The target was a zinc-finger domain-containing protein from a Gammaproteobacteria bacterium.

Target sequence: MIKRQNLKILKNHETSISCDGDSVSGRHPKIFLTLKDGSAECYYCGKLFVTEDTHEKYLNKARKNFKKNKKNV

Starting nanobody, numbered sequentially: QVQLVESGGGLVQAGGSLRLSCAASGSISSFNDMGWYRQAPGKQRELVAVILLFGTIEYADSVEGRSTISSDNAKNTVYLQLSSLKPEDTAVYYCNADKRPRILSDDYYDYWGQGTQVTVSS

The two are predicted to dock like this:
């Protein structure tokens, strides 16, 4: 199985993070991101930063979506 | 805009296997969720398998243990391996992807391919 590589999970108390890429996706100029509602996305490499709570909320929302919103397409 | 193109369908004997491919015209890492649905004649479209944003995989009960979803970001492609195929698996298989403006947004953009036919003979 190939996992998506653009994700990093942060502790719930984190409100900001820096990004300059990584050795897999390539380096870019260092930027500083402020988390909004527990997430931020790097506009250079598309790396997504999420807090633990926001990660859990997403999983719950996505699972409900599969059962409700796409079965009758 | 993003285009999804399915391939790999065809006619196969019961008990056989197929690998379906969904090629995207853009990076698949930009989507939140990607997966496969199928629709048999006269039936509603149903989930087969999906890869969620964080790599979690969900399968429908109807294909439990008989399917494997995977992705190759370098090729912008999502795969569905079907095995131990049954005549009941006969359907058009559709690739689906969605993207949300924000990670917890209720709104999202939904993209569908045109489908690939899988026919399983007994």
């Amino acid at each position: 199985m190939i996992k998506r590589q653009n994700l990093k999970i942060l502790k719930n108390h984190e409100t900001s993070i820096s990004c300059d890429g990584d050795s897999v996706s390539g380096r870019h100029p260092k930027i500083f991101l402020t988390l909004k509602d527990g997430s931020a996305e790097c506009y250079y490499c598309g790396k997504l930063f999420v807090t633990e709570d926001t990660h859990e909320k997403y999983l719950n929302k996505a699972r409900k979506n599969f059962k409700k919103n796409k079965k009758n397409v | 805009q993003v285009q999804l193109v399915e391939s790999g369908g065809g006619l196969v004997q019961a008990g056989g296997s197929l690998r379906l491919s969904c090629a995207a015209s853009g990076s698949i890492s930009s989507f939140n969720d990607m997966g496969w649905y199928r629709q048999a004649p006269g039936k509603q479209r149903e989930l087969v398998a999906v890869i969620l944003l964080f790599g979690t995989i969900e399968y429908a009960d109807s294909v439990e243990g008989r399917s494997t979803i995977s992705s190759d970001n370098a090729k912008n492609t999502v795969y569905l391996q079907l095995s131990s195929l049954k005549p009941e698996d006969t359907a058009v298989y559709y690739c689906n992807a969605d993207k949300r403006p924000r990670i917890l947004s209720d709104d999202y953009y939904d993209y569908w391919g045109q489908g690939t036919q899988v026919t399983v003979s007994s």

All structures, and all gains or losses in binding, were computed rather than measured.

## Candidate 1

D33→S + G55→L + L104→Y decreased predicted affinity. D33 had hydrogen-bonded to target Y58, L104 had rested against target T54, K57 and Y58, and G55 had grazed target M1. No reliable complex emerged, although shortening D33 and enlarging L104 may have disturbed the fit around that tyrosine.

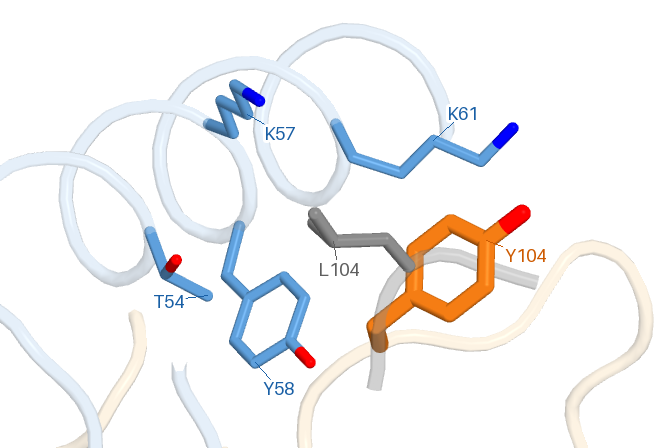
L104→Y near target T54, K57, Y58 and K61, with the old side chain gray, the new one orange and target residues blue. Throughout, dashed lines are the polar contacts of just the one model drawn; the discussion ignores those that don't recur across predictions.

## Candidate 2

With N32→D + M34→V + F54→Q, predicted affinity rose. In CDR1, D32 gained a salt bridge to target R4 and a backbone hydrogen bond to target K3, while V34 met target I2 and K3. In CDR2, Q54 kept contact with target L7 and H55, exchanging target V50 and Y58 for I9. Closer engagement of the basic N-terminus plausibly helped, and this became the baseline.

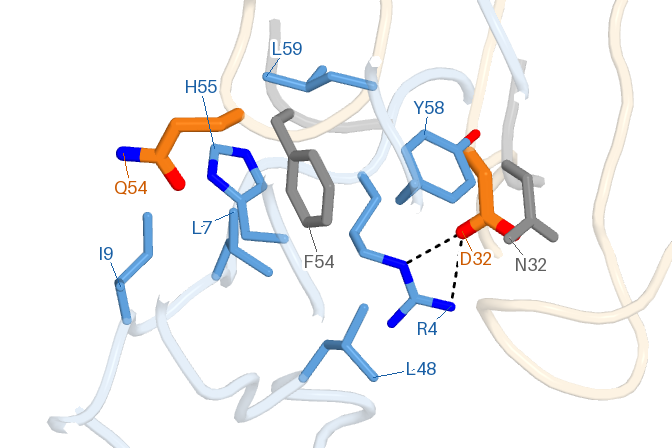
F54→Q and N32→D with target R4, L7, I9, H55 and Y58.

## Candidate 3

I28→F + I103→F + D110→F was predicted to be deleterious. I28 and D110 had been peripheral, but I103 in CDR3 had nestled against target V50 and Y58. A rigid ring may have crowded that site, though the complex was too uncertain to tell.

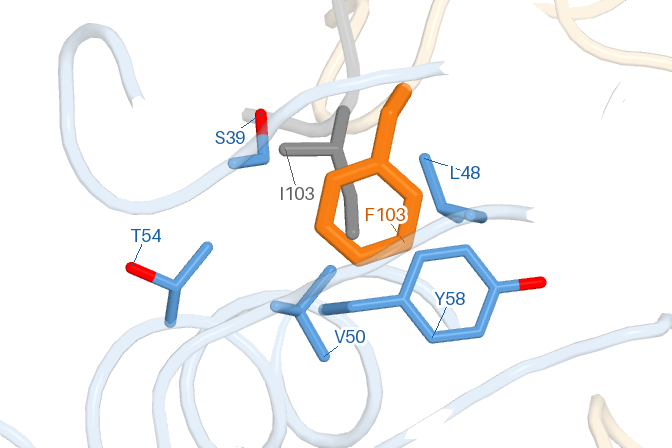
I103→F near target L48, V50, T54 and Y58.

## Candidate 4

V34→F + V50→M + K99→R was predicted to be neutral, leaving the baseline in place. F34 still touched target I2 and K3, M50 reached target R63 as well as F66, and R99 preserved the salt bridge to target E41. Elsewhere, hydrogen bonds to target K3 were lost, perhaps offsetting the gains.

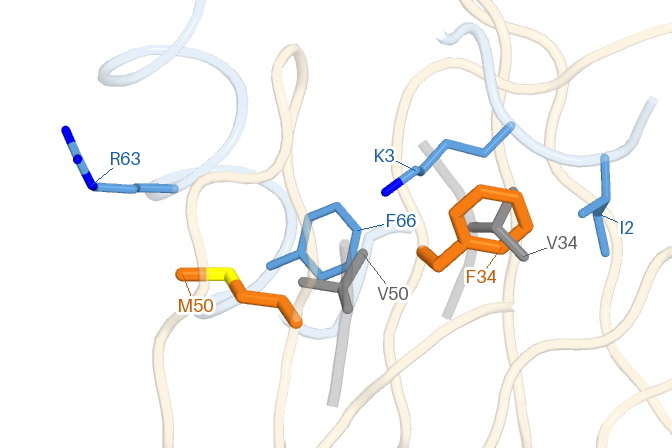
V34→F and V50→M with target I2, K3, R63 and F66.

## Candidate 5

Predicted affinity fell sharply with S29→E + L52→Y + L53→Y, and no dependable structure resulted. S29 had paired backbones with target M1. In CDR2, L52 had lain against target L59, A62 and F66, and L53 against target L7, L48 and Y58. Two larger, more polar side chains may have fitted this hydrophobic surface poorly.

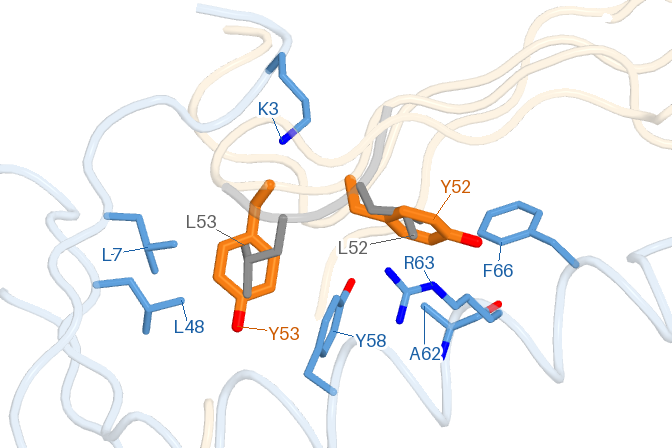
L53→Y and L52→Y, overlaid on the earlier pose, near target L7, L48, Y58, A62 and F66.

## Candidate 6

V50→I + L53→I + R100→S made the modelled interaction much weaker, with no credible binding geometry. V50 had contacted target F66, while L53 and R100 had both met target Y58. Isoleucine keeps leucine's hydrophobicity but branches nearer the backbone, so altered shape or the shortening of R100 could have been responsible.

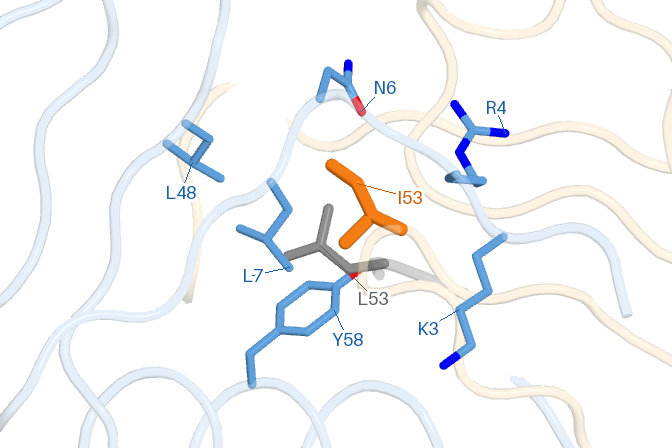
L53→I near target L7, L48 and Y58.

## Candidate 7

L53→T + R100→G + L104→I brought a large decrease in predicted affinity. All three original side chains had touched target Y58. The swaps probably reduced its cover, but the complex could not be modelled with confidence.

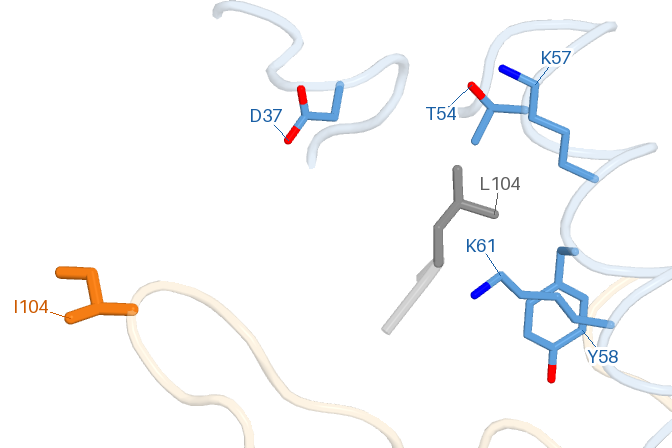
L104→I, overlaid on the earlier pose, near target T54, K57, Y58 and K61.

## Candidate 8

R100→Y + P101→R increased predicted affinity and became the baseline. Y100 maintained the contact with target Y58, position 101 still had no lasting partner, and binder I103 gained target L48. An aromatic ring may suit this site better than a positive charge, although the swaps were not separated and hydrogen bonds to target M1 were lost.

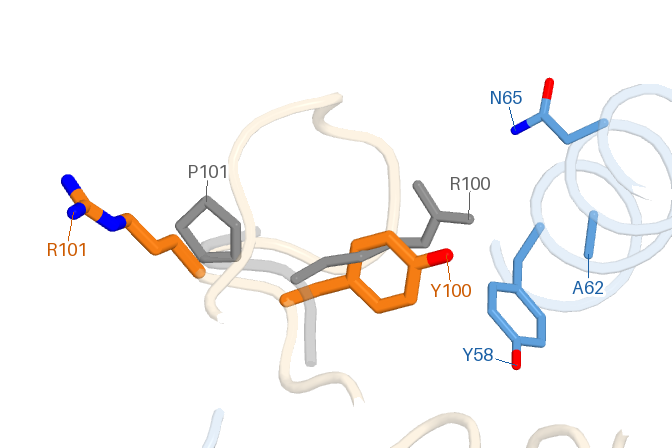
R100→Y and P101→R with target Y58, A62 and N65.

## Candidate 9

The modelled interaction got weaker with I28→P + S30→R + N96→I. P28 gave up contact with target M1, and I96 lost the hydrogen bond to target K71. Where S30 had sat against target R4, R30 only brushed it, possibly reflecting repulsion between like charges.

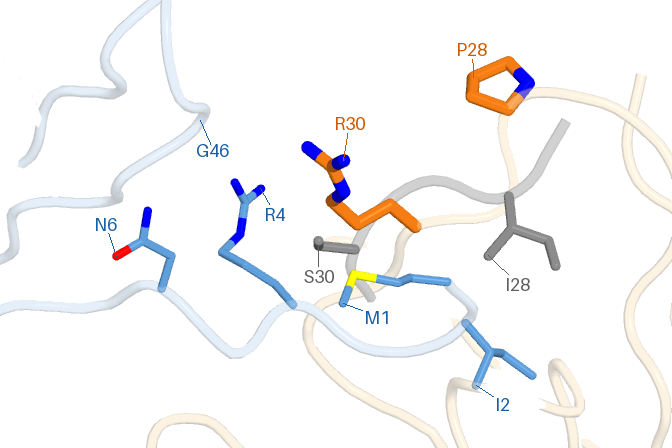
S30→R and I28→P with target M1, I2, R4 and G46.

## Candidate 10

S30→E + Q54→V + E58→Q was predicted to be strongly deleterious, and the binder's placement became uncertain. S30 had adjoined target R4, and Q54 target I9 and H55. Binder E58 had formed a salt bridge with target R63, which neutral glutamine cannot reproduce, offering one possible explanation.

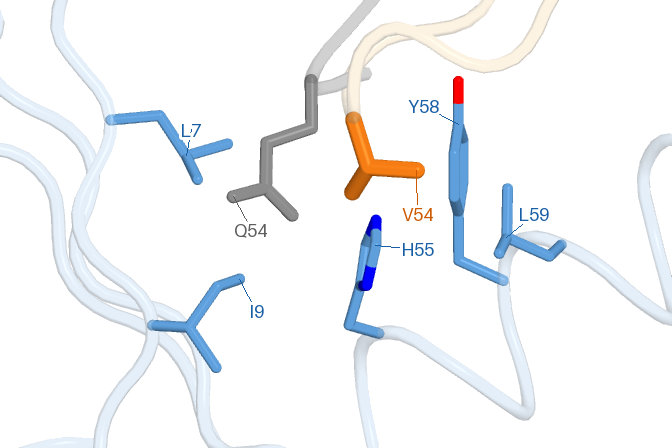
Q54→V, overlaid on the earlier pose, near target L7, I9 and H55.

## Candidate 11

Predicted affinity increased with S29→V + S30→N + Y59→R, which set the next baseline. N30 stayed against target R4 and added a hydrogen bond to the backbone of target M1, with which binder V29 and F31 also paired backbones. R59 made no persistent contact, so the benefit probably came from CDR1 holding the target's N-terminus.

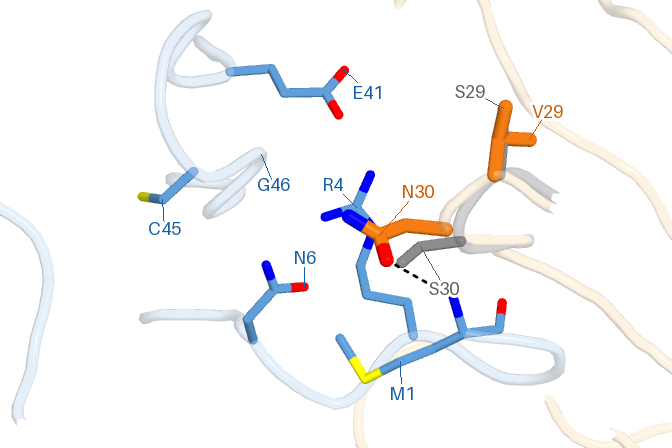
S30→N and S29→V with target M1, R4 and N6.

## Candidate 12

V29→S + D32→H lowered predicted affinity. The salt bridge from D32 to target R4 disappeared, and the binder moved. Backbone bonding went from target M1 to N6 at position 29, and from target K3 to Q5 at position 32. The acid may have helped keep CDR1 in register.

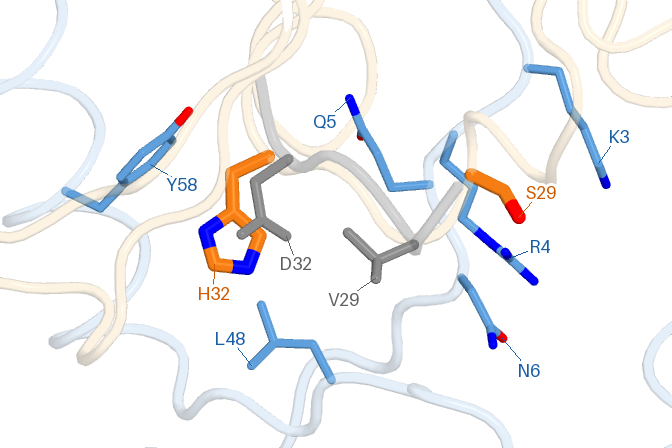
D32→H and V29→S with target K3, R4, Q5 and N6.

## Candidate 13

With D33→S + L53→M, predicted affinity dropped steeply. S33 lost the hydrogen bond to target Y58, while M53 left target L7, L48 and H55 to lie against K3, Y58 and A62. The binder settled differently and released its hold on target M1, suggesting that one or both original residues helped position it.

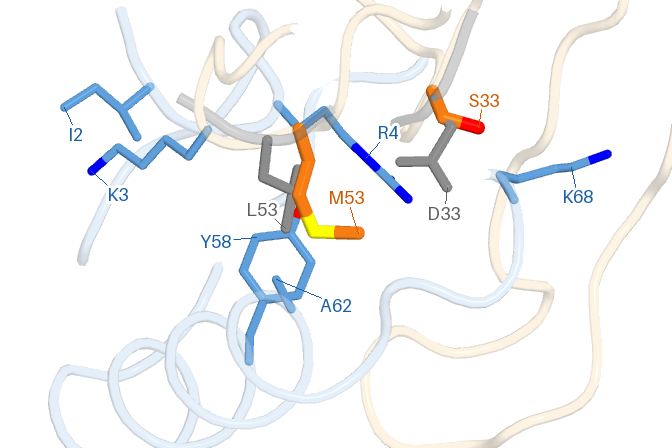
L53→M and D33→S, with the old binder overlaid on the new pose, near target K3, Y58 and A62.

## Candidate 14

F31→M + L53→P + E58→H greatly weakened the modelled interaction and displaced the binder. M31 lacked F31's backbone bonds to target M1 and R4, and H58 lost the salt bridge to target R63. P53 no longer reached target L7, L48 or H55, nor could proline donate a backbone hydrogen bond. Any of these losses could have contributed.

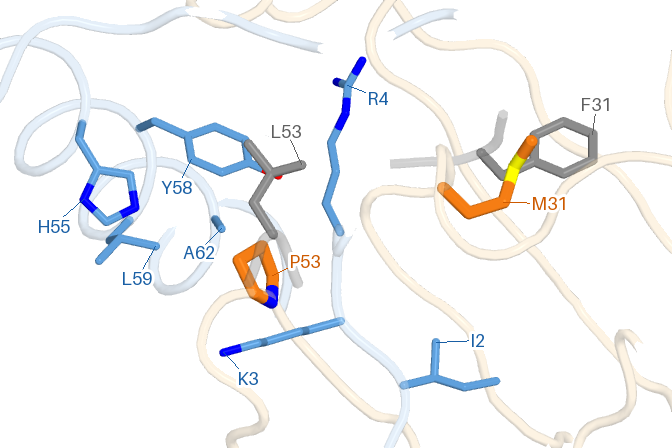
L53→P and F31→M with target I2, R4, H55, Y58 and A62.

## Candidate 15

A large fall in predicted affinity followed N30→Q + V34→Q + V50→I. The longer Q30 lost the hydrogen bond to target M1, which bonded to Q34 instead, and I50 no longer met target F66. New contacts with the binder's framework apparently did not compensate for the rearranged N-terminus.

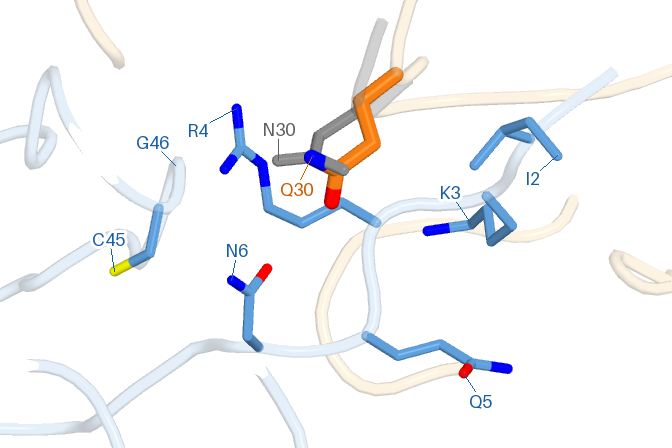
N30→Q near target I2, K3 and R4.

## Candidate 16

D32→S + L53→F + Y108→D was predicted to be highly deleterious and yielded no trustworthy complex. Y108 had been uninvolved in the interface. Likelier causes were removal of the charge paired with target R4, or a bulky ring among target L7, L48, H55 and Y58.

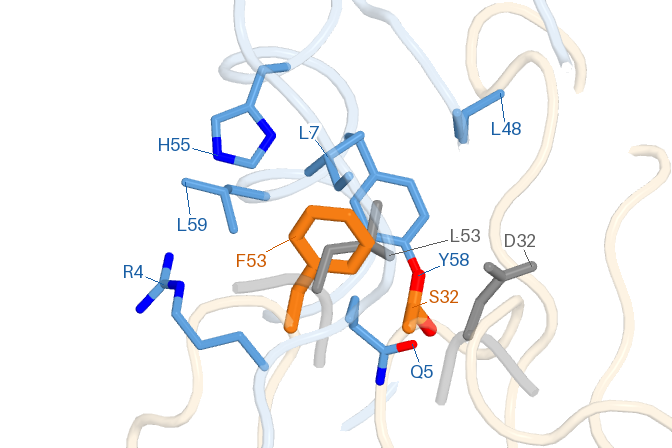
L53→F and D32→S near target R4, L7, L48, H55 and Y58.

## Candidate 17

D98→I + Y108→A was predicted to be beneficial and was kept. I98 gave up a salt bridge to target K71, and position 108 had no stable contact before or after. The contacts did not explain the gain.

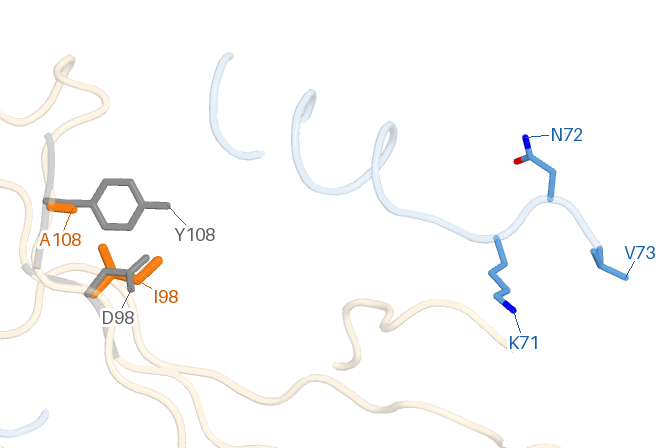
D98→I and Y108→A with target K71, N72 and V73.

## Final design and target preferences

Candidate 17 was the best overall, also carrying the swaps from candidates 2, 8 and 11. Its predicted affinity was far above the starting nanobody's, and its interface was modelled with confidence.

Final sequence: QVQLVESGGGLVQAGGSLRLSCAASGSIVNFDDVGWYRQAPGKQRELVAVILLQGTIERADSVEGRSTISSDNAKNTVYLQLSSLKPEDTAVYYCNAIKYRRILSDDAYDYWGQGTQVTVSS

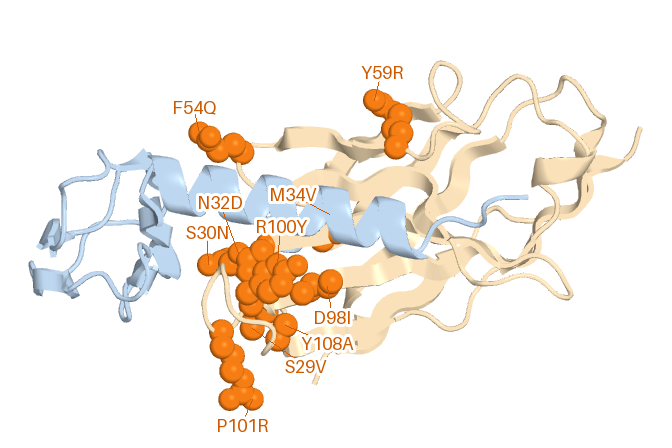
The final complex, with the target pale blue, the binder pale orange and side chains that differ from the start as orange spheres.

The predictions favored a CDR1 that paired backbones with the target's N-terminus, with a short amide at binder position 30 bonding to target M1 and an acid at 32 facing target R4. They also favored surrounding target Y58 with a hydrogen-bonding D33, an aromatic Y100 and the aliphatic L52, L53, I103 and L104. Binder E58 and D106 supplied acids for target R63 and K61, while binder K99 and R102 supplied bases for target E41 and D37. Binder positions 34 and 50 together tolerated larger hydrophobic side chains.

The predictions most consistently disfavored replacing binder L53, even with similar residues. Removing the acids at 32, 33 or 58, placing long or charged side chains at 30, and cutting position 100 down to a small residue also accompanied weaker predicted binding. Because every candidate combined swaps, these preferences remained inferences rather than isolated effects.